The target was a DUF2007 domain-containing protein from an Acidobacteriota bacterium.

Target sequence: MQHDTLVPVFTAGDLSANAEAEVLKALLESAGIPAIIRHTPPTFQRPGGVSLLVLSGDQSDAEELIRDAREEAIEAD

Starting binder sequence: SLLEELEEEAYRLIRKAEGFMRNLMEEFFRRVERVVREAEREEGGASAEELIRRLRRLVREFPEGHQAFLRLWLAVLESVIRKYKRRMAAQ

The predicted pose of the binder on its target:
């Protein structure tokens, strides 16, 4: 089956989004999930953004890993 | 050394950052280096988990609005620490 596509697992458009995308990419790659970053250039009608993409076959694992990492980040208490 | 491996990983990401975020990441990592240096000089050396606990406390010293990002980035550095300490224990 050769129907794997690239799907977004993180999308944002603010100034911290680029740094967060790079961190998440490093996190996924450390777990063996290849990931790429796509930048959308800004236009006068809307700001640019960033998306972190994985193969569709990895989507569920990537989303779980990101969710788990974010939950640990929020449990500062 | 652990510091050399952490520096390599941290700067791989820092050099891709710009402006305020780059400055924040550089300041955080300078503090990480200090904590790691101190922990590695202690009698018996700190375990990976004790070092990680100290680094997680360090995150709380930064403005609240940045703590989630810094903690997320720290998770990448924690992987470096755990792999390094496991490798050294196996020698």
């Amino acid at each position: 089956m050769q129907h794997d596509t690239l799907v977004p697992v993180f999308t944002a458009g603010d100034l911290s989004a680029n740094a967060e995308a790079e961190v998440l990419k490093a996190l996924l790659e450390s777990a063996g999930i290849p990931a790429i970053i796509r930048h959308t250039p800004p236009t006068f009608q809307r700001p640019g953004g960033v998306s972190l993409l994985v193969l569709s076959g990895d989507q569920s694992d990537a989303e779980e890993l990101i969710r788990d990492a974010r939950e640990e980040a929020i449990e500062a208490d | 050394s652990l510091l050399e491996e952490l520096e390599e990983e941290a700067y791989r990401l820092i050099r891709k950052a710009e402006g305020f975020m780059r400055n924040l990441m550089e300041e955080f990592f300078r503090r990480v280096e200090r904590v790691v240096r101190e922990a590695e000089r202690e009698e018996g050396g700190a375990s990976a988990e004790e070092l990680i606990r100290r680094l997680r406390r360090l995150v709380r010293e930064f403005p609240e609005g940045h703590q989630a990002f810094l903690r997320l980035w720290l998770a990448v550095l924690e992987s470096v620490i755990r792999k390094y300490k496991r490798r050294m224990a196996a020698q």

Binding was never measured; all structures and outcomes described here are computed predictions.

The first candidate carried Phe69→Ala in binder helix 4, a replacement predicted to destabilize the complex severely. Phe69 had rested against target Ala19, Glu20 and Val23, and with alanine there the binder could not be placed reliably. A methyl group was probably too small to cover the helical surface that the ring had buried. The starting design remained the current lead.

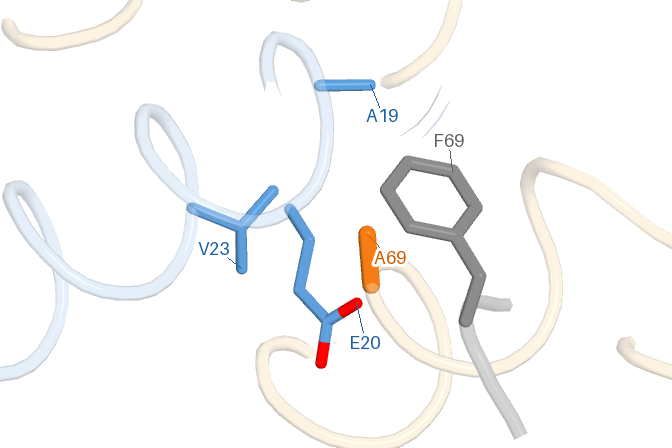
Binder Phe69→Ala, with the old side chain in gray, the new one in orange, and target Ala19, Glu20 and Val23 in blue. These views use one predicted model apiece and draw its polar contacts as dashes; the text counts only contacts that most of the models share.

Ala75→Lys, also in helix 4, was expected to enhance affinity. Alanine had made no consistent contact, whereas lysine lay against target Ala69 and formed a salt bridge with target Glu72. Binder Arg71 lost its own bridge to that glutamate, and binder Leu72 gained contact with target Arg70. Lysine plausibly suited the site by offering both a hydrocarbon stem and a positive tip. This candidate became the current lead.

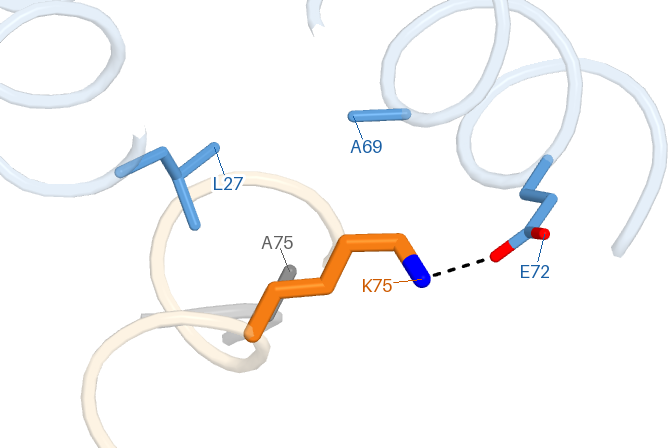
Binder Ala75→Lys beside target Leu27, Ala69 and Glu72.

Combining Phe69→Tyr with Arg71→Leu in helix 4 gave a candidate expected to be a much weaker binder, and it was dropped. Tyr69 still met target Glu20 and Val23 but no longer Ala19. Leu71 stayed against target Ala73 without arginine's hydrogen bond to its backbone, and binder Leu13 lost contact with target Val23. A poorly accommodated hydroxyl, the missing hydrogen bond, or both could have been responsible.

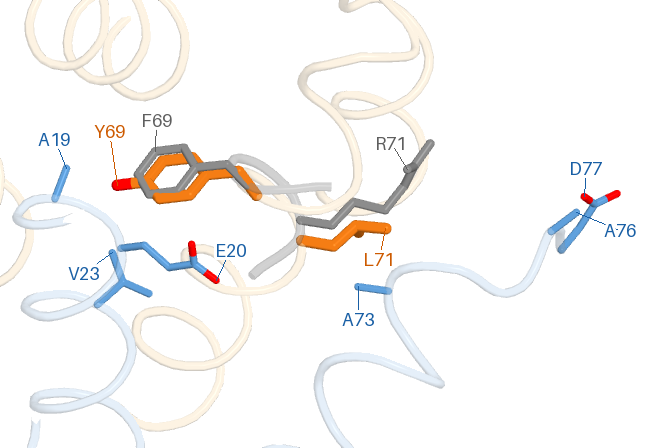
Binder Phe69→Tyr and Arg71→Leu with target Ala19, Glu20, Val23 and Ala73.

Arg71→Trp on its own left predicted affinity essentially unchanged. The indole spread across target Glu72, Ala73 and Ala76, but the hydrogen bond to the Ala73 backbone disappeared. Binder Arg60 gained hydrogen bonds to the target's C-terminal backbone, while binder Leu72 lost target Glu20 and Val23. Gains and losses may have cancelled, and the current lead was retained.

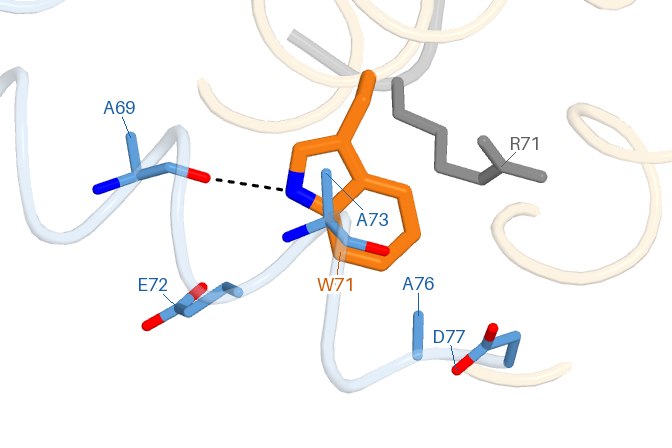
Binder Arg71→Trp near target Glu72, Ala73 and Ala76.

Arg71→Trp together with Trp73→Phe in helix 4 was predicted to stabilize the complex. Trp71 again covered target Glu72, Ala73 and Ala76, Phe73 kept its predecessor's contact with target Val23, and binder Met21 picked up target Ser16. Since Trp71 alone had been neutral, the gain pointed to Phe73, at least in this pairing. The smaller, wholly nonpolar ring may have fitted the valine better. Both replacements were carried forward.

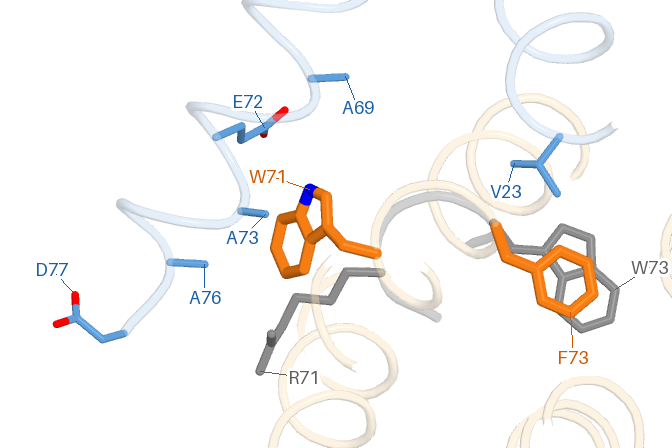
Binder Arg71→Trp and Trp73→Phe with target Val23, Glu72, Ala73 and Ala76.

In helix 1, Lys16→Gly was expected to reduce affinity. Lysine had lain along target Glu22 and paired with its charge, while glycine offered only a backbone hydrogen bond to target Asn18. Losing the salt bridge probably mattered, and glycine may also have loosened the helix. Lys16 was kept.

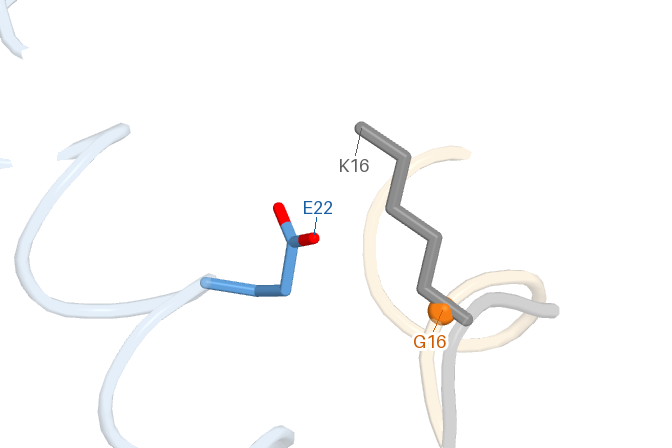
Binder Lys16→Gly opposite target Glu22.

A candidate with Phe73→Tyr and Lys83→Glu, both in helix 4, was expected to be a weaker binder and was set aside. Tyr73 still touched target Val23, Glu83 lacked lysine's glancing contact with target Ser30, and binder Leu13 lost target Ala26. A hydroxyl near a nonpolar patch or extra negative charge near an acidic target might have been costly, but the effects were not separated.

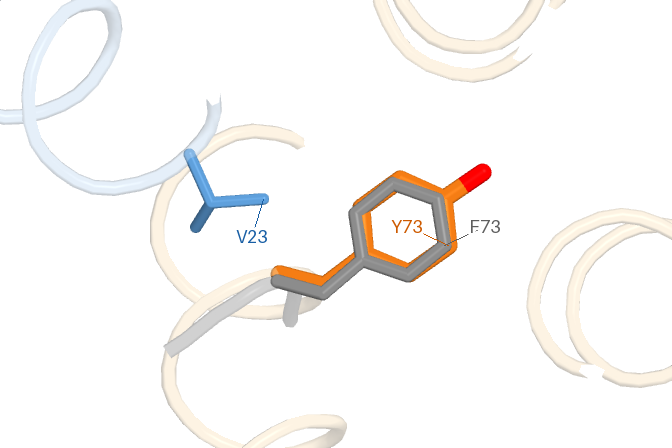
Binder Phe73→Tyr next to target Val23.

Arg12→Glu in helix 1 made no appreciable difference to predicted stability. Arginine had only grazed target Ala26, and glutamate made no lasting contact, although binder Lys83 gained a hydrogen bond to the backbone of target Ser30. Position 12 seemed peripheral enough to tolerate a charge reversal. The replacement was not adopted.

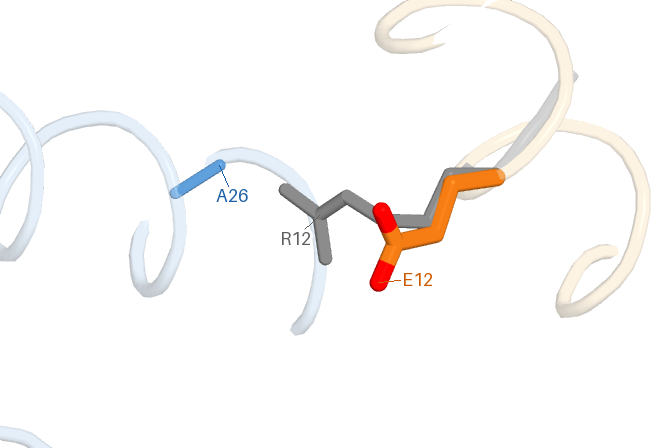
Binder Arg12→Glu near target Ala26.

With Glu26→Arg in helix 2, expected affinity stayed about level. Neither side chain engaged the target consistently, which probably explained why either charge was acceptable. The current lead stood.

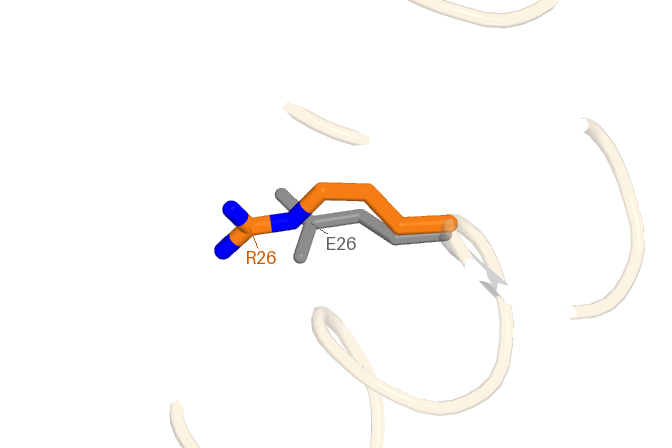
Binder Glu26→Arg, with no target residue near enough to draw.

Lys16→Arg in helix 1 plus Val76→Ala in helix 4 was predicted to destabilize the complex greatly. Arg16 preserved both the packing and the salt bridge with target Glu22. Ala76, however, scarcely reached target Ala26 and Leu27, against which valine had nestled. Lost hydrophobic packing was the likelier cause, though neither replacement was tested alone. Both were discarded.

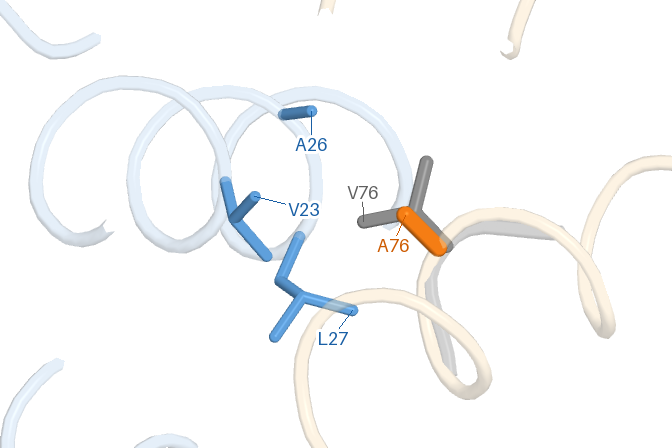
Binder Val76→Ala facing target Val23, Ala26 and Leu27.

The Leu72→Phe candidate, altered in helix 4, was expected to bind about as well as the current lead. Phenylalanine touched target Leu24, Ala69 and Arg70 just as leucine had, while binder Met21 lost target Ser16. This site between target helices apparently had room for a ring but did not reward the added bulk. Leu72 stayed.

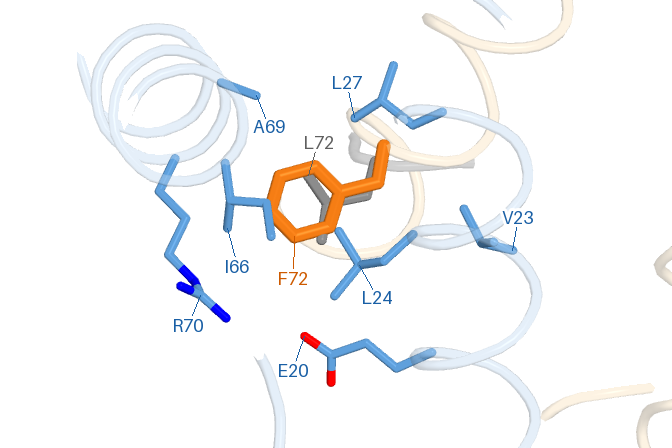
Binder Leu72→Phe among target Leu24, Leu27, Ala69 and Arg70.

Arg60→His in helix 3 was predicted to leave stability much the same. Arginine had donated a hydrogen bond to the backbone of target Ala76 and leaned on target Asp77, whereas histidine merely brushed them. Contacts with this possibly mobile chain end seemed to be worth little. The replacement was not retained.

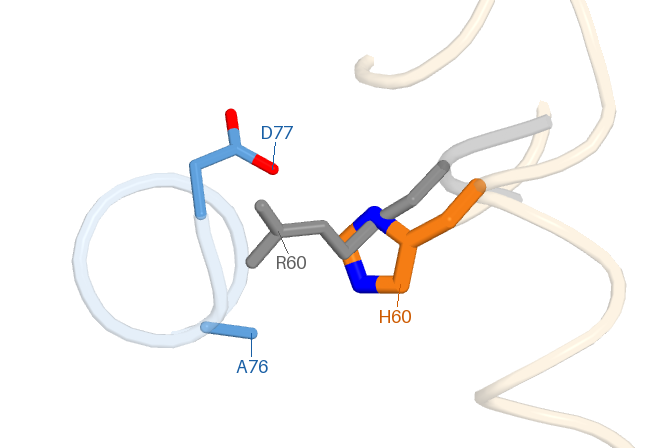
Binder Arg60→His beside target Ala76 and Asp77.

Leu13→Gln in helix 1 was expected to reduce affinity sharply. Leucine had fitted against target Glu22, Val23 and Ala26, but glutamine made only marginal contact there. A polar amide was presumably a poor match for this largely nonpolar surface, and a new contact between binder Leu72 and target Glu20 did not compensate. The current lead kept Leu13.

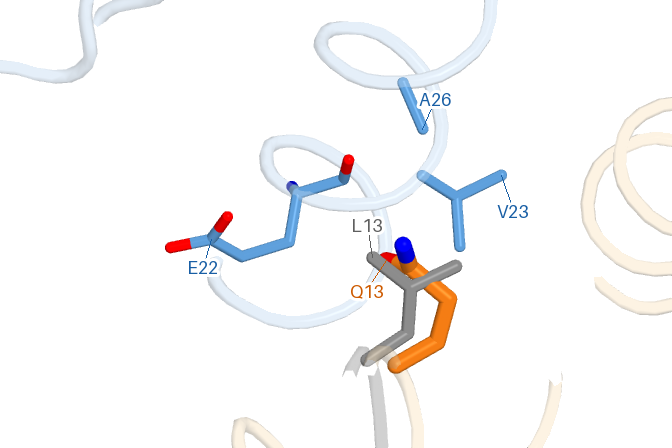
Binder Leu13→Gln with target Glu22, Val23 and Ala26.

Pairing Met25→Lys in helix 2 with Arg60→Gln in helix 3 was predicted to destabilize the complex drastically. Met25 had skimmed target Ala19 and Val23, and Arg60 had reached target Ala76 and Asp77; the candidate yielded no dependable bound arrangement. Because histidine had been tolerated at position 60, suspicion fell on placing lysine's charge beside a nonpolar patch, though this remained unproven. Neither replacement was kept.

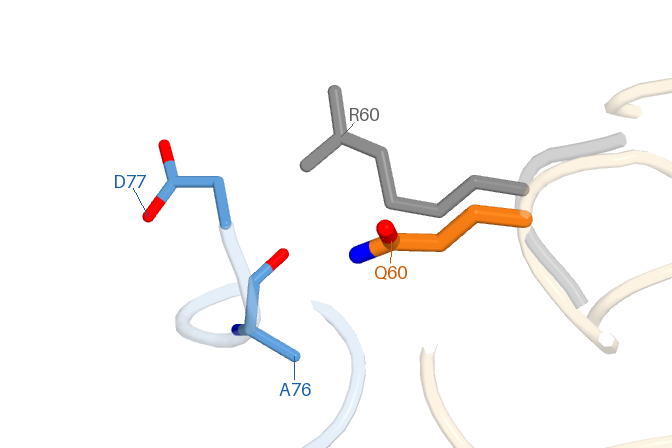
Binder Arg60→Gln, overlaid on the earlier design's pose, with target Ala76 and Asp77.

Ala68→Val and Ser79→Leu, both in helix 4, produced a candidate expected to be a stronger binder. Val68 reached target Ala73, where alanine had made no regular contact, while Leu79, like serine, only grazed target Ser30. Binder Trp71 gained a hydrogen bond to target Glu72, binder Leu72 traded target Leu24 for Leu27, and binder Leu13 lost target Ala26. Added packing from valine or leucine's greater helix propensity could have helped, but neither was isolated. This candidate became the current lead.

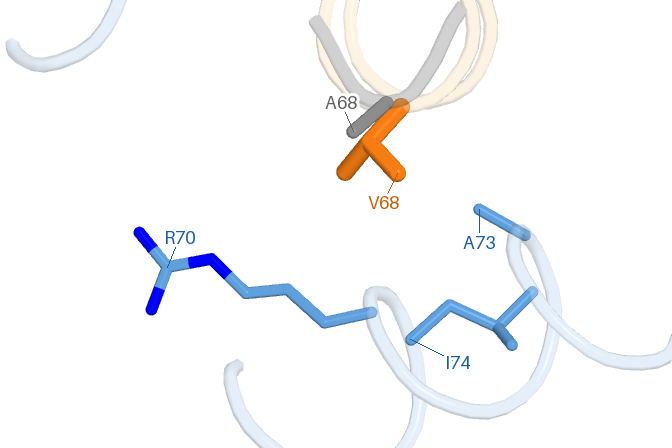
Binder Ala68→Val near target Arg70, Ala73 and Ile74.

Phe73→Asp in helix 4 was expected to reduce affinity by a large margin. The ring had covered target Val23, and with aspartate the binder's placement became uncertain. A short carboxylate would probably both lose that packing and be costly to strip of water beside a valine. The current lead was unchanged.

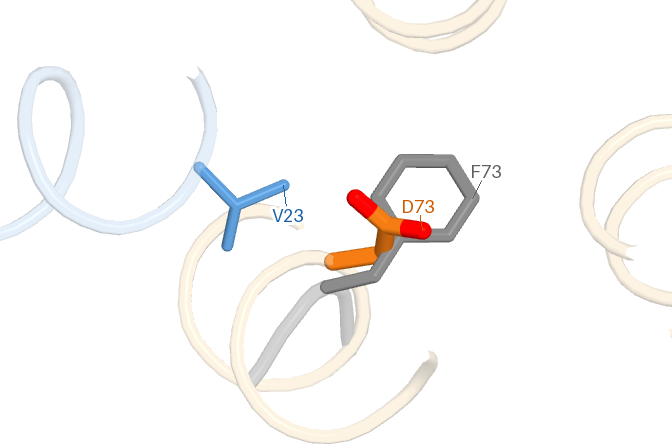
Binder Phe73→Asp, superimposed on the earlier design's pose, with target Val23.

The best design overall carried Ala68→Val, Arg71→Trp, Trp73→Phe, Ala75→Lys and Ser79→Leu. It was expected to be a much stronger binder than the starting design, and its interface was modelled with confidence.

Final binder sequence: SLLEELEEEAYRLIRKAEGFMRNLMEEFFRRVERVVREAEREEGGASAEELIRRLRRLVREFPEGHQVFLWLFLKVLELVIRKYKRRMAAQ

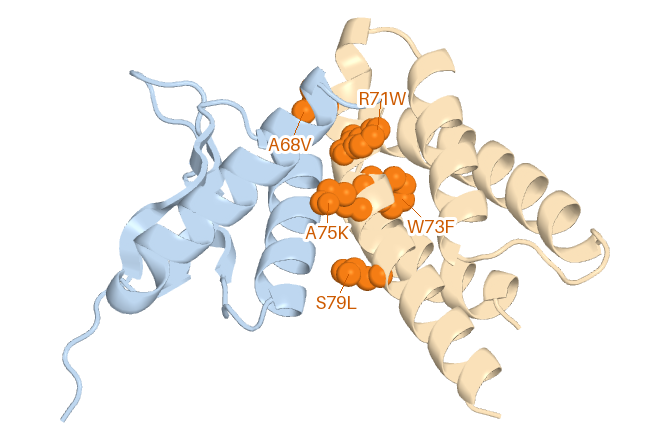
The whole final complex, with the target in pale blue, the binder in pale orange and side chains that differ from the start as orange spheres.

Taken together, the predictions favored nonpolar side chains over the target helix face formed by Ala19, Val23, Ala26 and Leu27. On the binder, this meant leucine at 13, phenylalanine at 69 and 73, and probably at least valine's bulk at 76. Either leucine or phenylalanine served at binder position 72, between the target helices.

Around that core, the predictions favored long, positive side chains, with binder Lys16 pairing with target Glu22 and binder Lys75 with target Glu72, which binder Arg56 also reached in the final model. Binder Val68 and Trp71 covered target Ala73, though each was adopted only as part of a pair. Single replacements at binder positions 12, 26 and 60 mattered little. The predictions argued against cutting core side chains down to alanine, removing the side chain at binder position 16, or bringing polar or charged groups close to target Val23.